# Side-chain substitutions in a minibinder against a Sphingomonas DUF1318 protein

Target, a DUF1318 domain-containing protein from Sphingomonas (possibly a single domain): MRRALLLAAGAVALLAGPAPAQNSPVIAAARLAGQVGERYDGFLGTVQPQGGIVRSATDGVNIRRRTLYARFAAQRGVSPAEVGITAGCTLLARVQVGEAYLLSDNVWRRRQPGESAPVPSYCTGG

Starting minibinder, 94 residues: MDLEKEFDDKDIKKFERIFNRYYEELVDTYLESLSKKNKKEKIKAVYIFFWQLFLATMVELQEEFDLSDELPDKGYKIWEKRADEAIKKVKESK

This is the structural model for those sequences.
């Protein structure tokens, strides 16, 4: 009894710590459900209109990504859009089987079993 | 480099872990694409590869962790060093 209560109190204390800055669990679940996916331009997209927590989490990710791309664009003397497309190359490389993605033709797809990750040819051509 | 005294070493270790994971996942495919290139083209391609890895690393770090405002600049320096070292090896190959 006492050892179980101490473990429960420890778990509660860990759960009561600072909340993550990103909504990673919401986004992870939404990826598995095919509700969100990586876009070629380096932003997360919703496959169909979303509301509630999925929309809010997606918007939060994209606000932070946009800020990051603008920061490195200034350092490199290039546009934020170019930075986003470059980041998209590697983010698309981590798309898993069953996950949604959007390429520059603006068609939502799902990575199929047996397919390579959906990395565009311009990503490896330098 | 007084950054180590002003910033959490945990943040640098997180950056290195995620960057190295992307490197290990992608390097073989990338090396295959290099086999057709001359040395000048290889140097450009190595720079672009490390730049792509850096950007993805910073995106993942930002999404997974509450990071200090100075980490992006420090990570940028680490990336430049790694890219320069790889470019040097390409210049010295053969």

The site was mostly helical. On the target, Leu68, Tyr69, Phe72, Val83, Thr86, Ala87, Thr90 and Leu91 formed a largely nonpolar surface, bordered by Arg64, Arg65, Arg71, Arg76 and Arg94. The binder laid its second helix along this surface, with the first and third helices at the edges.

All structures and binding outcomes here came from computation, and none from experiment. A script chose the substitutions, and each candidate was built on and compared with the current lead, initially the starting design.

## Q62V

Q62V was predicted to be neutral and was not kept. Binder Gln62 had hydrogen-bonded to the backbone of target Arg64 and rested against that residue and Leu68. In a shifted pose, valine kept both neighbours and bonded to Arg64 through its own backbone, suggesting that the amide side chain was dispensable.

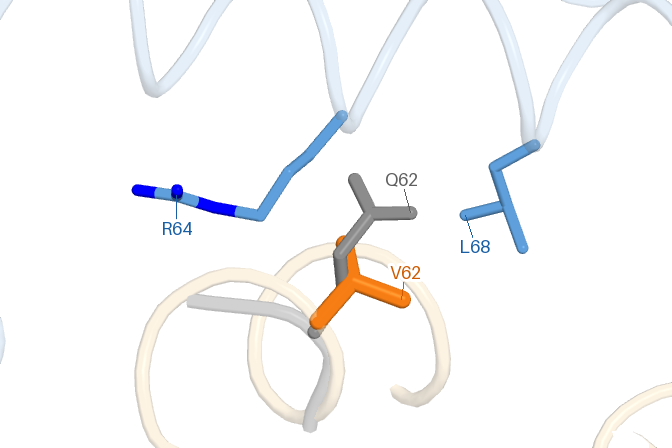
Q62V beside target Arg64 and Leu68, with the old binder laid onto the new pose (old side chain gray, new one orange, target residues blue). Only one of the repeated predictions is pictured each time, with dashes for its possible hydrogen bonds; the description keeps to bonds found in a majority of the models.

## Q52N+V59L+E64S+D73W

Together, Q52N+V59L+E64S+D73W were predicted to be deleterious. The binder adopted a different pose, in which the shorter Asn52 lacked glutamine's hydrogen bonds with target Thr90 and Cys123. Trp73 lay against target Arg71 but could not replace aspartate's salt bridge. Leu59 found nonpolar partners, and position 64 remained peripheral. The lost polar contacts were a plausible cause.

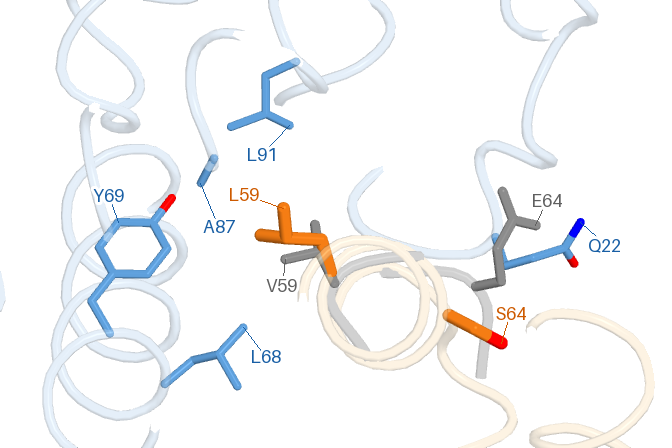
V59L and E64S with target Gln22, Leu68, Tyr69, Ala87 and Leu91, the old binder laid onto the new pose.

## E63L

E63L was predicted to be strongly deleterious, and no reliable complex emerged. Binder Glu63 had touched target Val61 and formed a salt bridge with Arg65. Leucine could offer nonpolar contact but no charge, so the ion pair probably mattered.

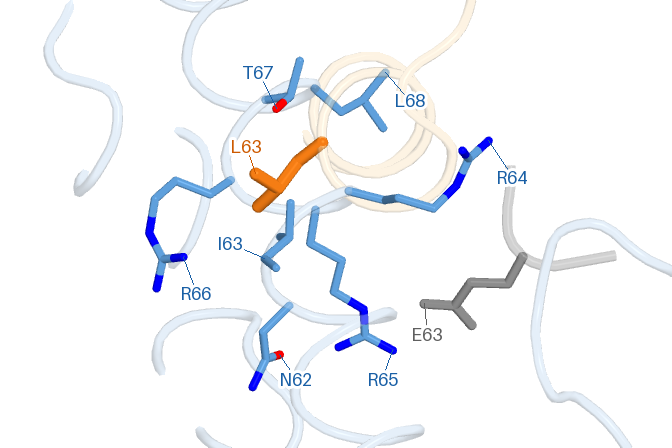
E63L near target Arg64, Arg65 and Leu68, with the variant laid onto the earlier design's pose.

## Q52N+L55E+E63L+F65E

For Q52N+L55E+E63L+F65E, the prediction was strongly deleterious, with no dependable binding mode. Binder Leu55 had sat among target Phe72, Val83, Thr86 and Ala87, a poor setting for a carboxylate, while binder Phe65 had been marginal. Since E63L alone had been as damaging, the other substitutions could not be judged.

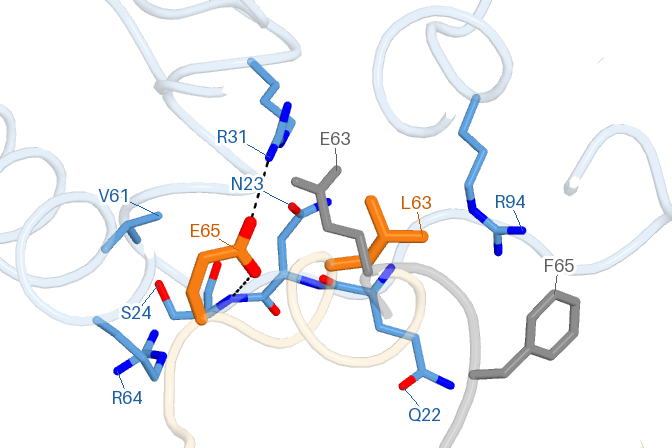
E63L and F65E with target residues including Gln22, Ser24, Val61 and Arg64.

## E63K

Charge reversal by E63K was predicted to be strongly deleterious, leaving the binder's placement uncertain. Lysine put a positive charge where glutamate had paired with target Arg65. Taken with E63L, this suggested that the position needed an acid.

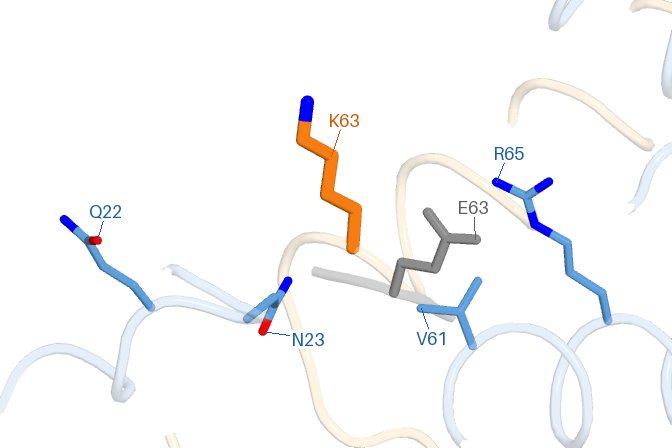
E63K with target Gln22, Asn23, Val61 and Arg65.

## K44Y+W51Y+L53Q+L55M

The combination K44Y+W51Y+L53Q+L55M was predicted to be strongly deleterious and gave no trustworthy pose. Binder Lys44 and Leu53 had only grazed the target, whereas Trp51 and Leu55 had both covered target Phe72, Val83 and Thr86. A smaller ring and a more flexible chain may have fitted that patch poorly, although neither was isolated.

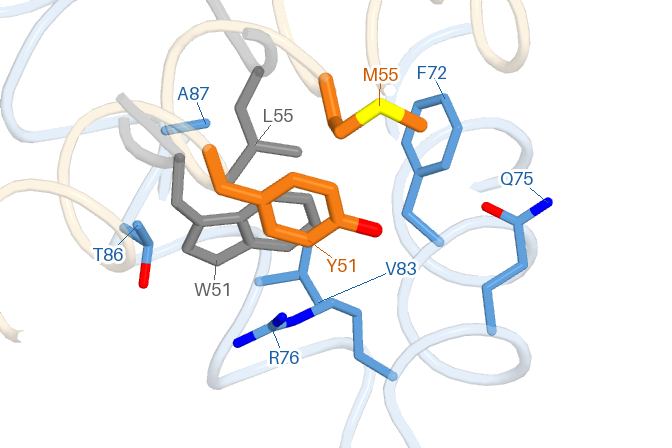
L55M and W51Y near target Phe72, Arg76, Val83 and Thr86, with the variant laid onto the earlier design's pose.

## F54M

F54M was predicted to be strongly deleterious, and the complex could not be modelled with confidence. Binder Phe54 had leaned on target Phe72. Methionine is also hydrophobic, so the flat aromatic ring may have been important, either at the interface or in supporting the binder's fold.

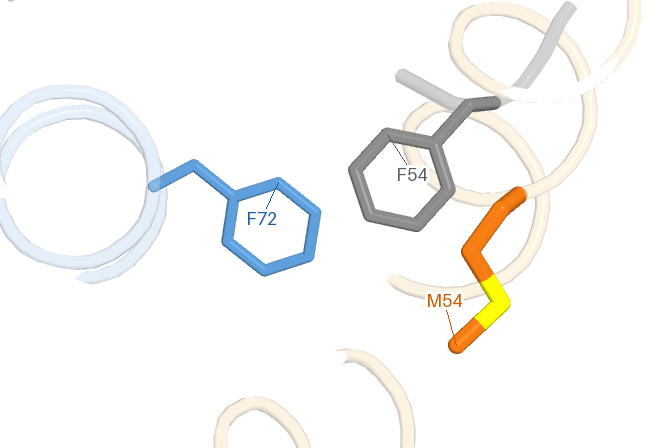
F54M beside target Phe72.

## I48S+L53N+D66W+Y76T

A deleterious effect was predicted for I48S+L53N+D66W+Y76T. Binder Tyr76 had spanned target Phe72, Gln75 and Arg76, which the small threonine could hardly reach. Ser48 lost isoleucine's contact with target Gly126, Asn53 stayed marginal, and position 66 had no steady partner either way. The pose shifted and binder Tyr22 left target Thr90 and Arg94, so the cost may have been spread across the interface.

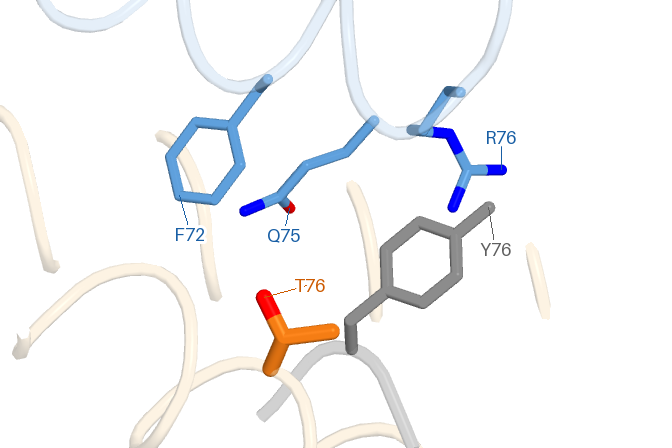
Y76T with target Phe72, Gln75 and Arg76.

## A56G

A56G was predicted to be beneficial and became the current lead. Binder Ala56 had pressed against target Thr90, which glycine only brushed. The contacts did not explain the gain. Glycine usually destabilizes helices, but removing the methyl group may have eased a tight fit.

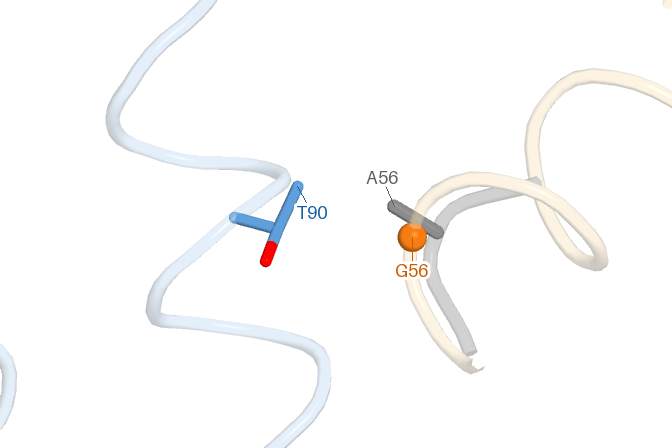
A56G beside target Thr90.

## Y22N+L26R+I48L+L53M

Added to A56G, Y22N+L26R+I48L+L53M was predicted to be beneficial, and all four were carried into the current lead. Binder Asn22 gave up tyrosine's contacts with target Arg94 but stayed against Thr90. Arg26 kept leucine's contact with target Ala93 and added a hydrogen bond to Thr90. Met53 settled against the same threonine, while Leu48 lightly touched target Thr86, Tyr122 and Cys123.

Closer enclosure of target Thr90, whose methyl and hydroxyl suit both nonpolar and polar partners, may have helped. No single substitution could be credited.

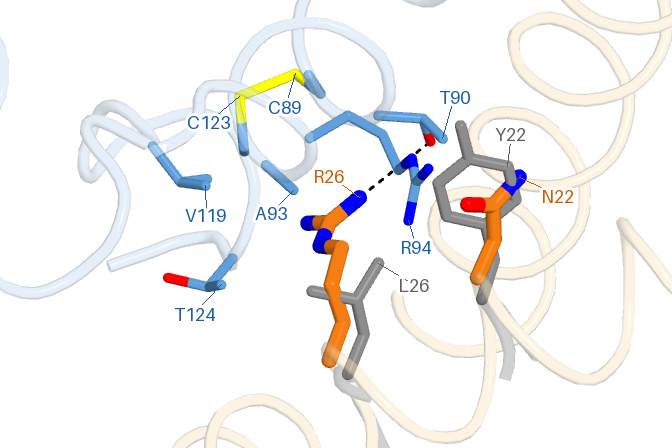
L26R and Y22N with target residues including Thr90, Ala93 and Arg94.

## R21Y+K37S+Q52L+P72Y

R21Y+K37S+Q52L+P72Y was predicted to be deleterious. Binder Leu52 could not reproduce glutamine's hydrogen bond to the backbone of target Cys123, and Tyr21 and Ser37 made no lasting contact. Tyr72 gained hydrogen bonds to target Gln75 and the Phe72 backbone. However, the pose shifted, pulling binder Asn22 and Met53 off target Thr90 and binder Glu25 off target Arg94, losses that apparently outweighed the gains.

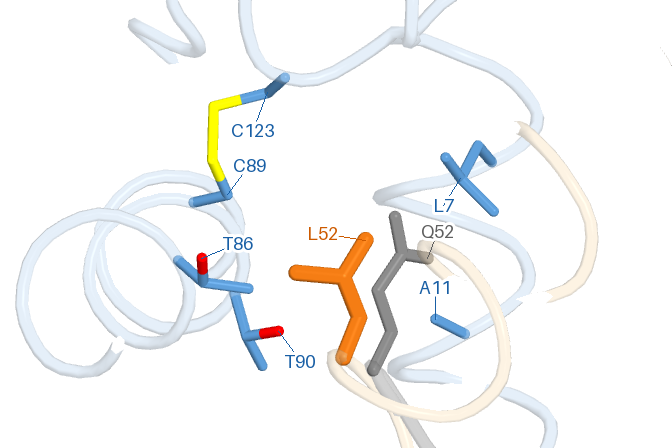
Q52L near target Thr86, Cys89, Thr90 and Cys123, with the old binder laid onto the new pose.

## V59T

The prediction for V59T was deleterious. Binder Val59 had nestled against target Arg65, Tyr69 and Leu91, and threonine lost the Tyr69 contact. The two side chains are similar in shape, so the likely problem was a hydroxyl replacing a methyl in a nonpolar pocket.

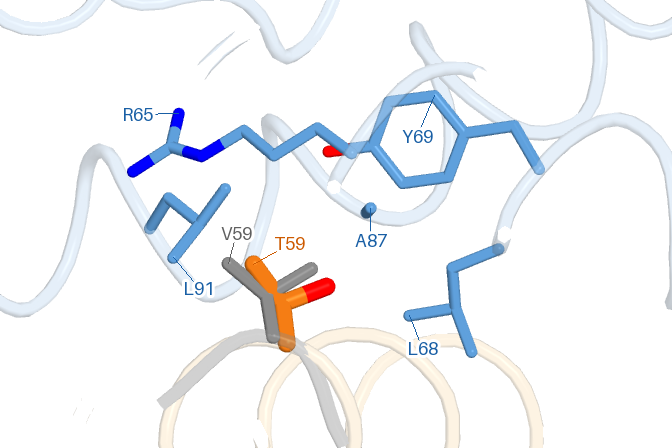
V59T among target Arg65, Leu68, Tyr69, Ala87 and Leu91.

## S33E

S33E was predicted to be neutral, leaving the current lead unchanged. Glutamate lay against target Thr124, which serine had only skimmed, and binder Glu63 gained a backbone hydrogen bond with target Asn23. The new charge formed no salt bridge, and extra contact at this edge seemed to count for little.

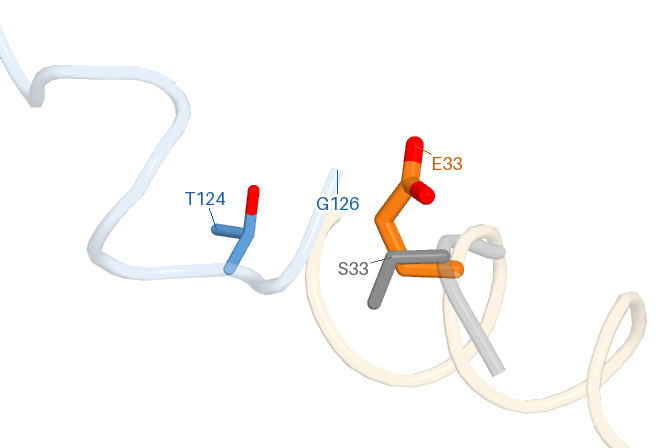
S33E with target Thr124 and Gly126.

## E25D+L55K+E63D+D73E

The set E25D+L55K+E63D+D73E was predicted to be strongly deleterious, with no credible docked structure. Binder Glu25, Glu63 and Asp73 had paired with target Arg94, Arg65 and Arg71, respectively, and their replacements kept the charge but altered the reach. Lys55 brought a charge to the nonpolar patch around target Phe72 and Val83. Either kind of change could have been responsible.

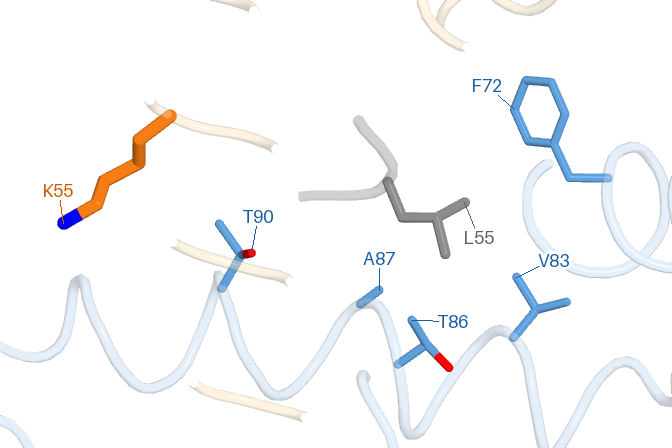
L55K near target Phe72, Val83, Thr86 and Ala87, with the variant laid onto the earlier design's pose.

## N22K

On its own, N22K was predicted to be deleterious. Binder Asn22 had rested on target Thr90, but lysine found no stable partner. As the pose shifted, binder Glu25 lost its salt bridge with target Arg94, and binder Arg26 left target Ala93. Repulsion from Arg94 was a possible cause, since both uncharged residues at position 22 had been accommodated.

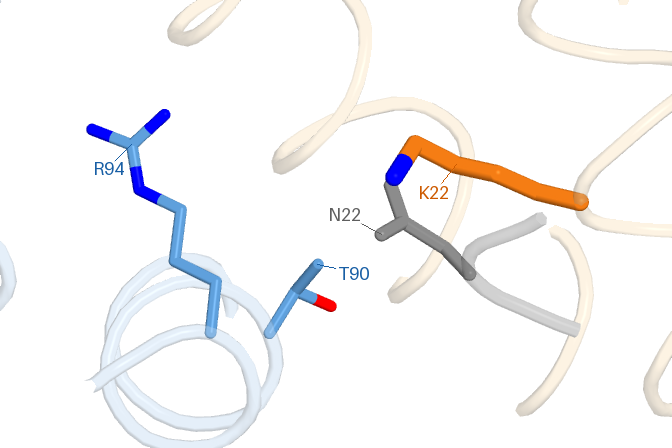
N22K with target Thr90 and Arg94.

## R21A+F54R+L55R+D69E

With R21A+F54R+L55R+D69E, the predicted effect was strongly deleterious and no convincing pose remained. Arginines replaced two hydrophobic binder residues that had contacted target Phe72, probably a poor match for a nonpolar patch ringed by positive charge. Binder Arg21 had lain against target Arg94, and Asp69 had bonded to target Arg71 through its backbone, but the effects of replacing them could not be separated.

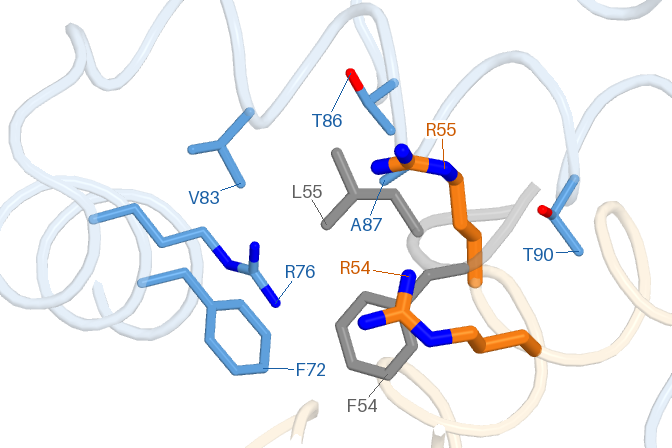
L55R and F54R with target residues including Phe72, Arg76, Val83 and Thr86.

## T29K+W51L+Q62S+Y76V

T29K+W51L+Q62S+Y76V was predicted to be strongly deleterious. Binder Leu51 lost tryptophan's contact with target Arg76, Ser62 scarcely reached target Arg64, and Val76 no longer covered target Phe72. Position 29 stayed clear of the target. Shrinking three interface side chains probably loosened the fit, and the shifted pose also broke the salt bridge from binder Glu25 to target Arg94.

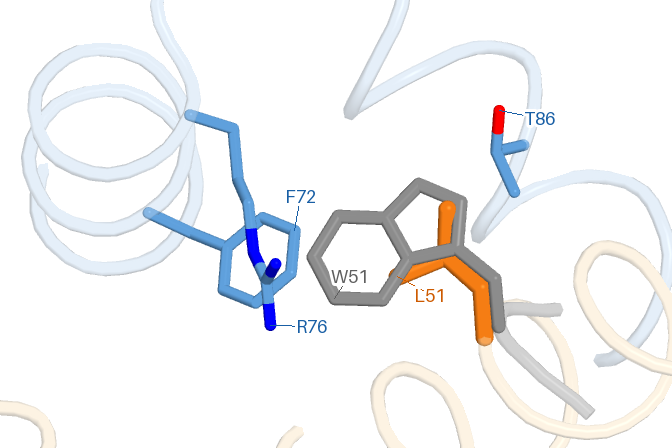
W51L with target Phe72, Arg76 and Thr86.

## R26Q+F54N+E64V+F65M

A strongly deleterious outcome was predicted for R26Q+F54N+E64V+F65M. Binder Gln26 still touched target Ala93 but lacked arginine's hydrogen bond to Thr90, and binder Asn22 also lost Thr90. Asn54 made only glancing contact with target Phe72, while Val64 and Met65 were peripheral. The result agreed with a need for the ring at position 54, without isolating it.

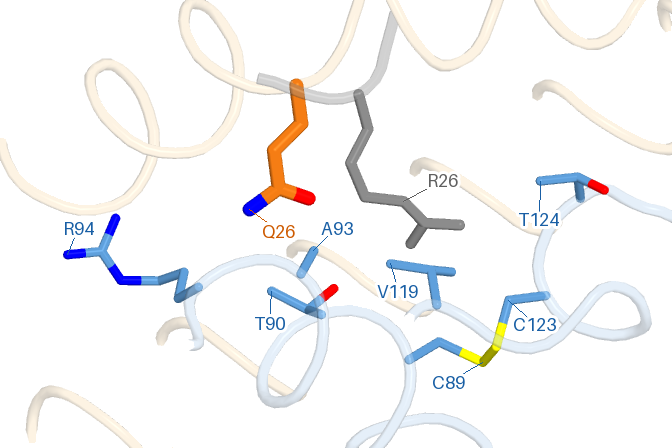
R26Q with target residues including Thr90, Ala93 and Arg94.

## W51L

Alone, W51L was predicted to be strongly deleterious. Leucine still met target Phe72 and Thr86 but missed Arg76, and binder Pro72 moved from target Arg71 and Phe72 to Leu68. Tryptophan's broad ring, which suits both aromatic and arginine neighbours, appeared to be needed to span the patch. This substitution could by itself have accounted for the loss with T29K+W51L+Q62S+Y76V.

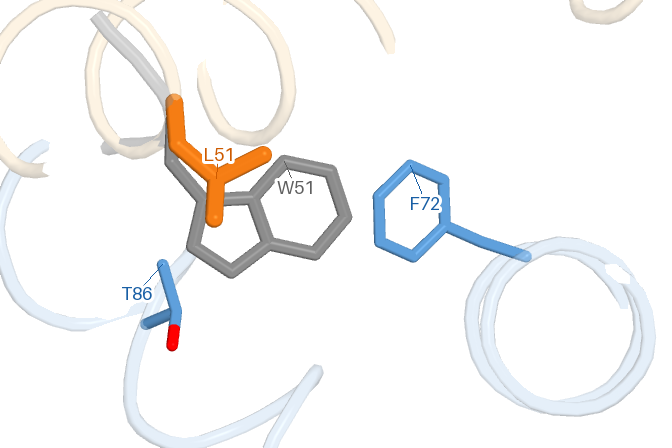
W51L near target Phe72 and Thr86, with the old binder laid onto the new pose.

## Final design

The best design carried Y22N+L26R+I48L+L53M+A56G. Its interface was modelled with confidence, and it was predicted to bind better than the starting design.

Final sequence: MDLEKEFDDKDIKKFERIFNRNYEERVDTYLESLSKKNKKEKIKAVYLFFWQMFLGTMVELQEEFDLSDELPDKGYKIWEKRADEAIKKVKESK

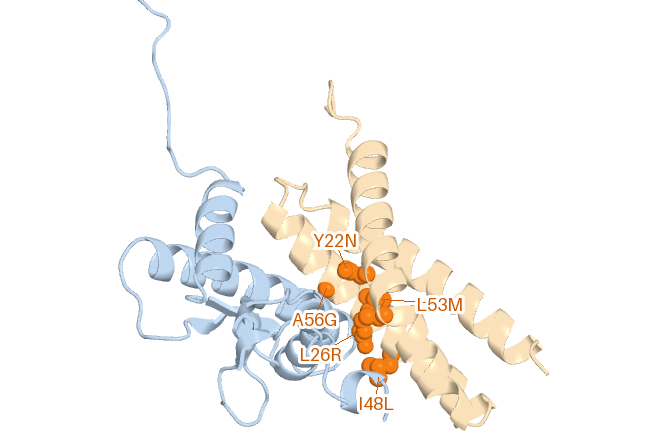
The whole final complex, with the target in pale blue, the binder in pale orange and side chains that differ from the start as orange spheres.

## What the target wants from a binder

The predictions favored a hydrophobic face on the binder's second helix, with Trp51 and Phe54 against target Phe72 and Val59 against target Tyr69 and Leu91. Smaller or nonaromatic replacements at 51 and 54, and threonine at 59, fared worse. Keeping binder Leu55, Tyr76 and the hydrogen-bonding Gln52 was also favored, though these were changed only in combinations.

Around that core, the predictions favored acids facing the target's arginines. The clearest case was binder Glu63 with target Arg65, with less direct support for binder Glu25, Glu60 and Asp73. Near target Thr90, binder Gly56 was preferred to alanine, and Asn22, Arg26, Leu48 and Met53 were favored as a group. Binder positions 33 and 62 each tolerated a substitution without gain.

The changes to avoid, by these predictions, were removing the acid at binder position 63, placing lysine at 22 or 63, trimming the core aromatics and, probably, putting any charge at 54 or 55.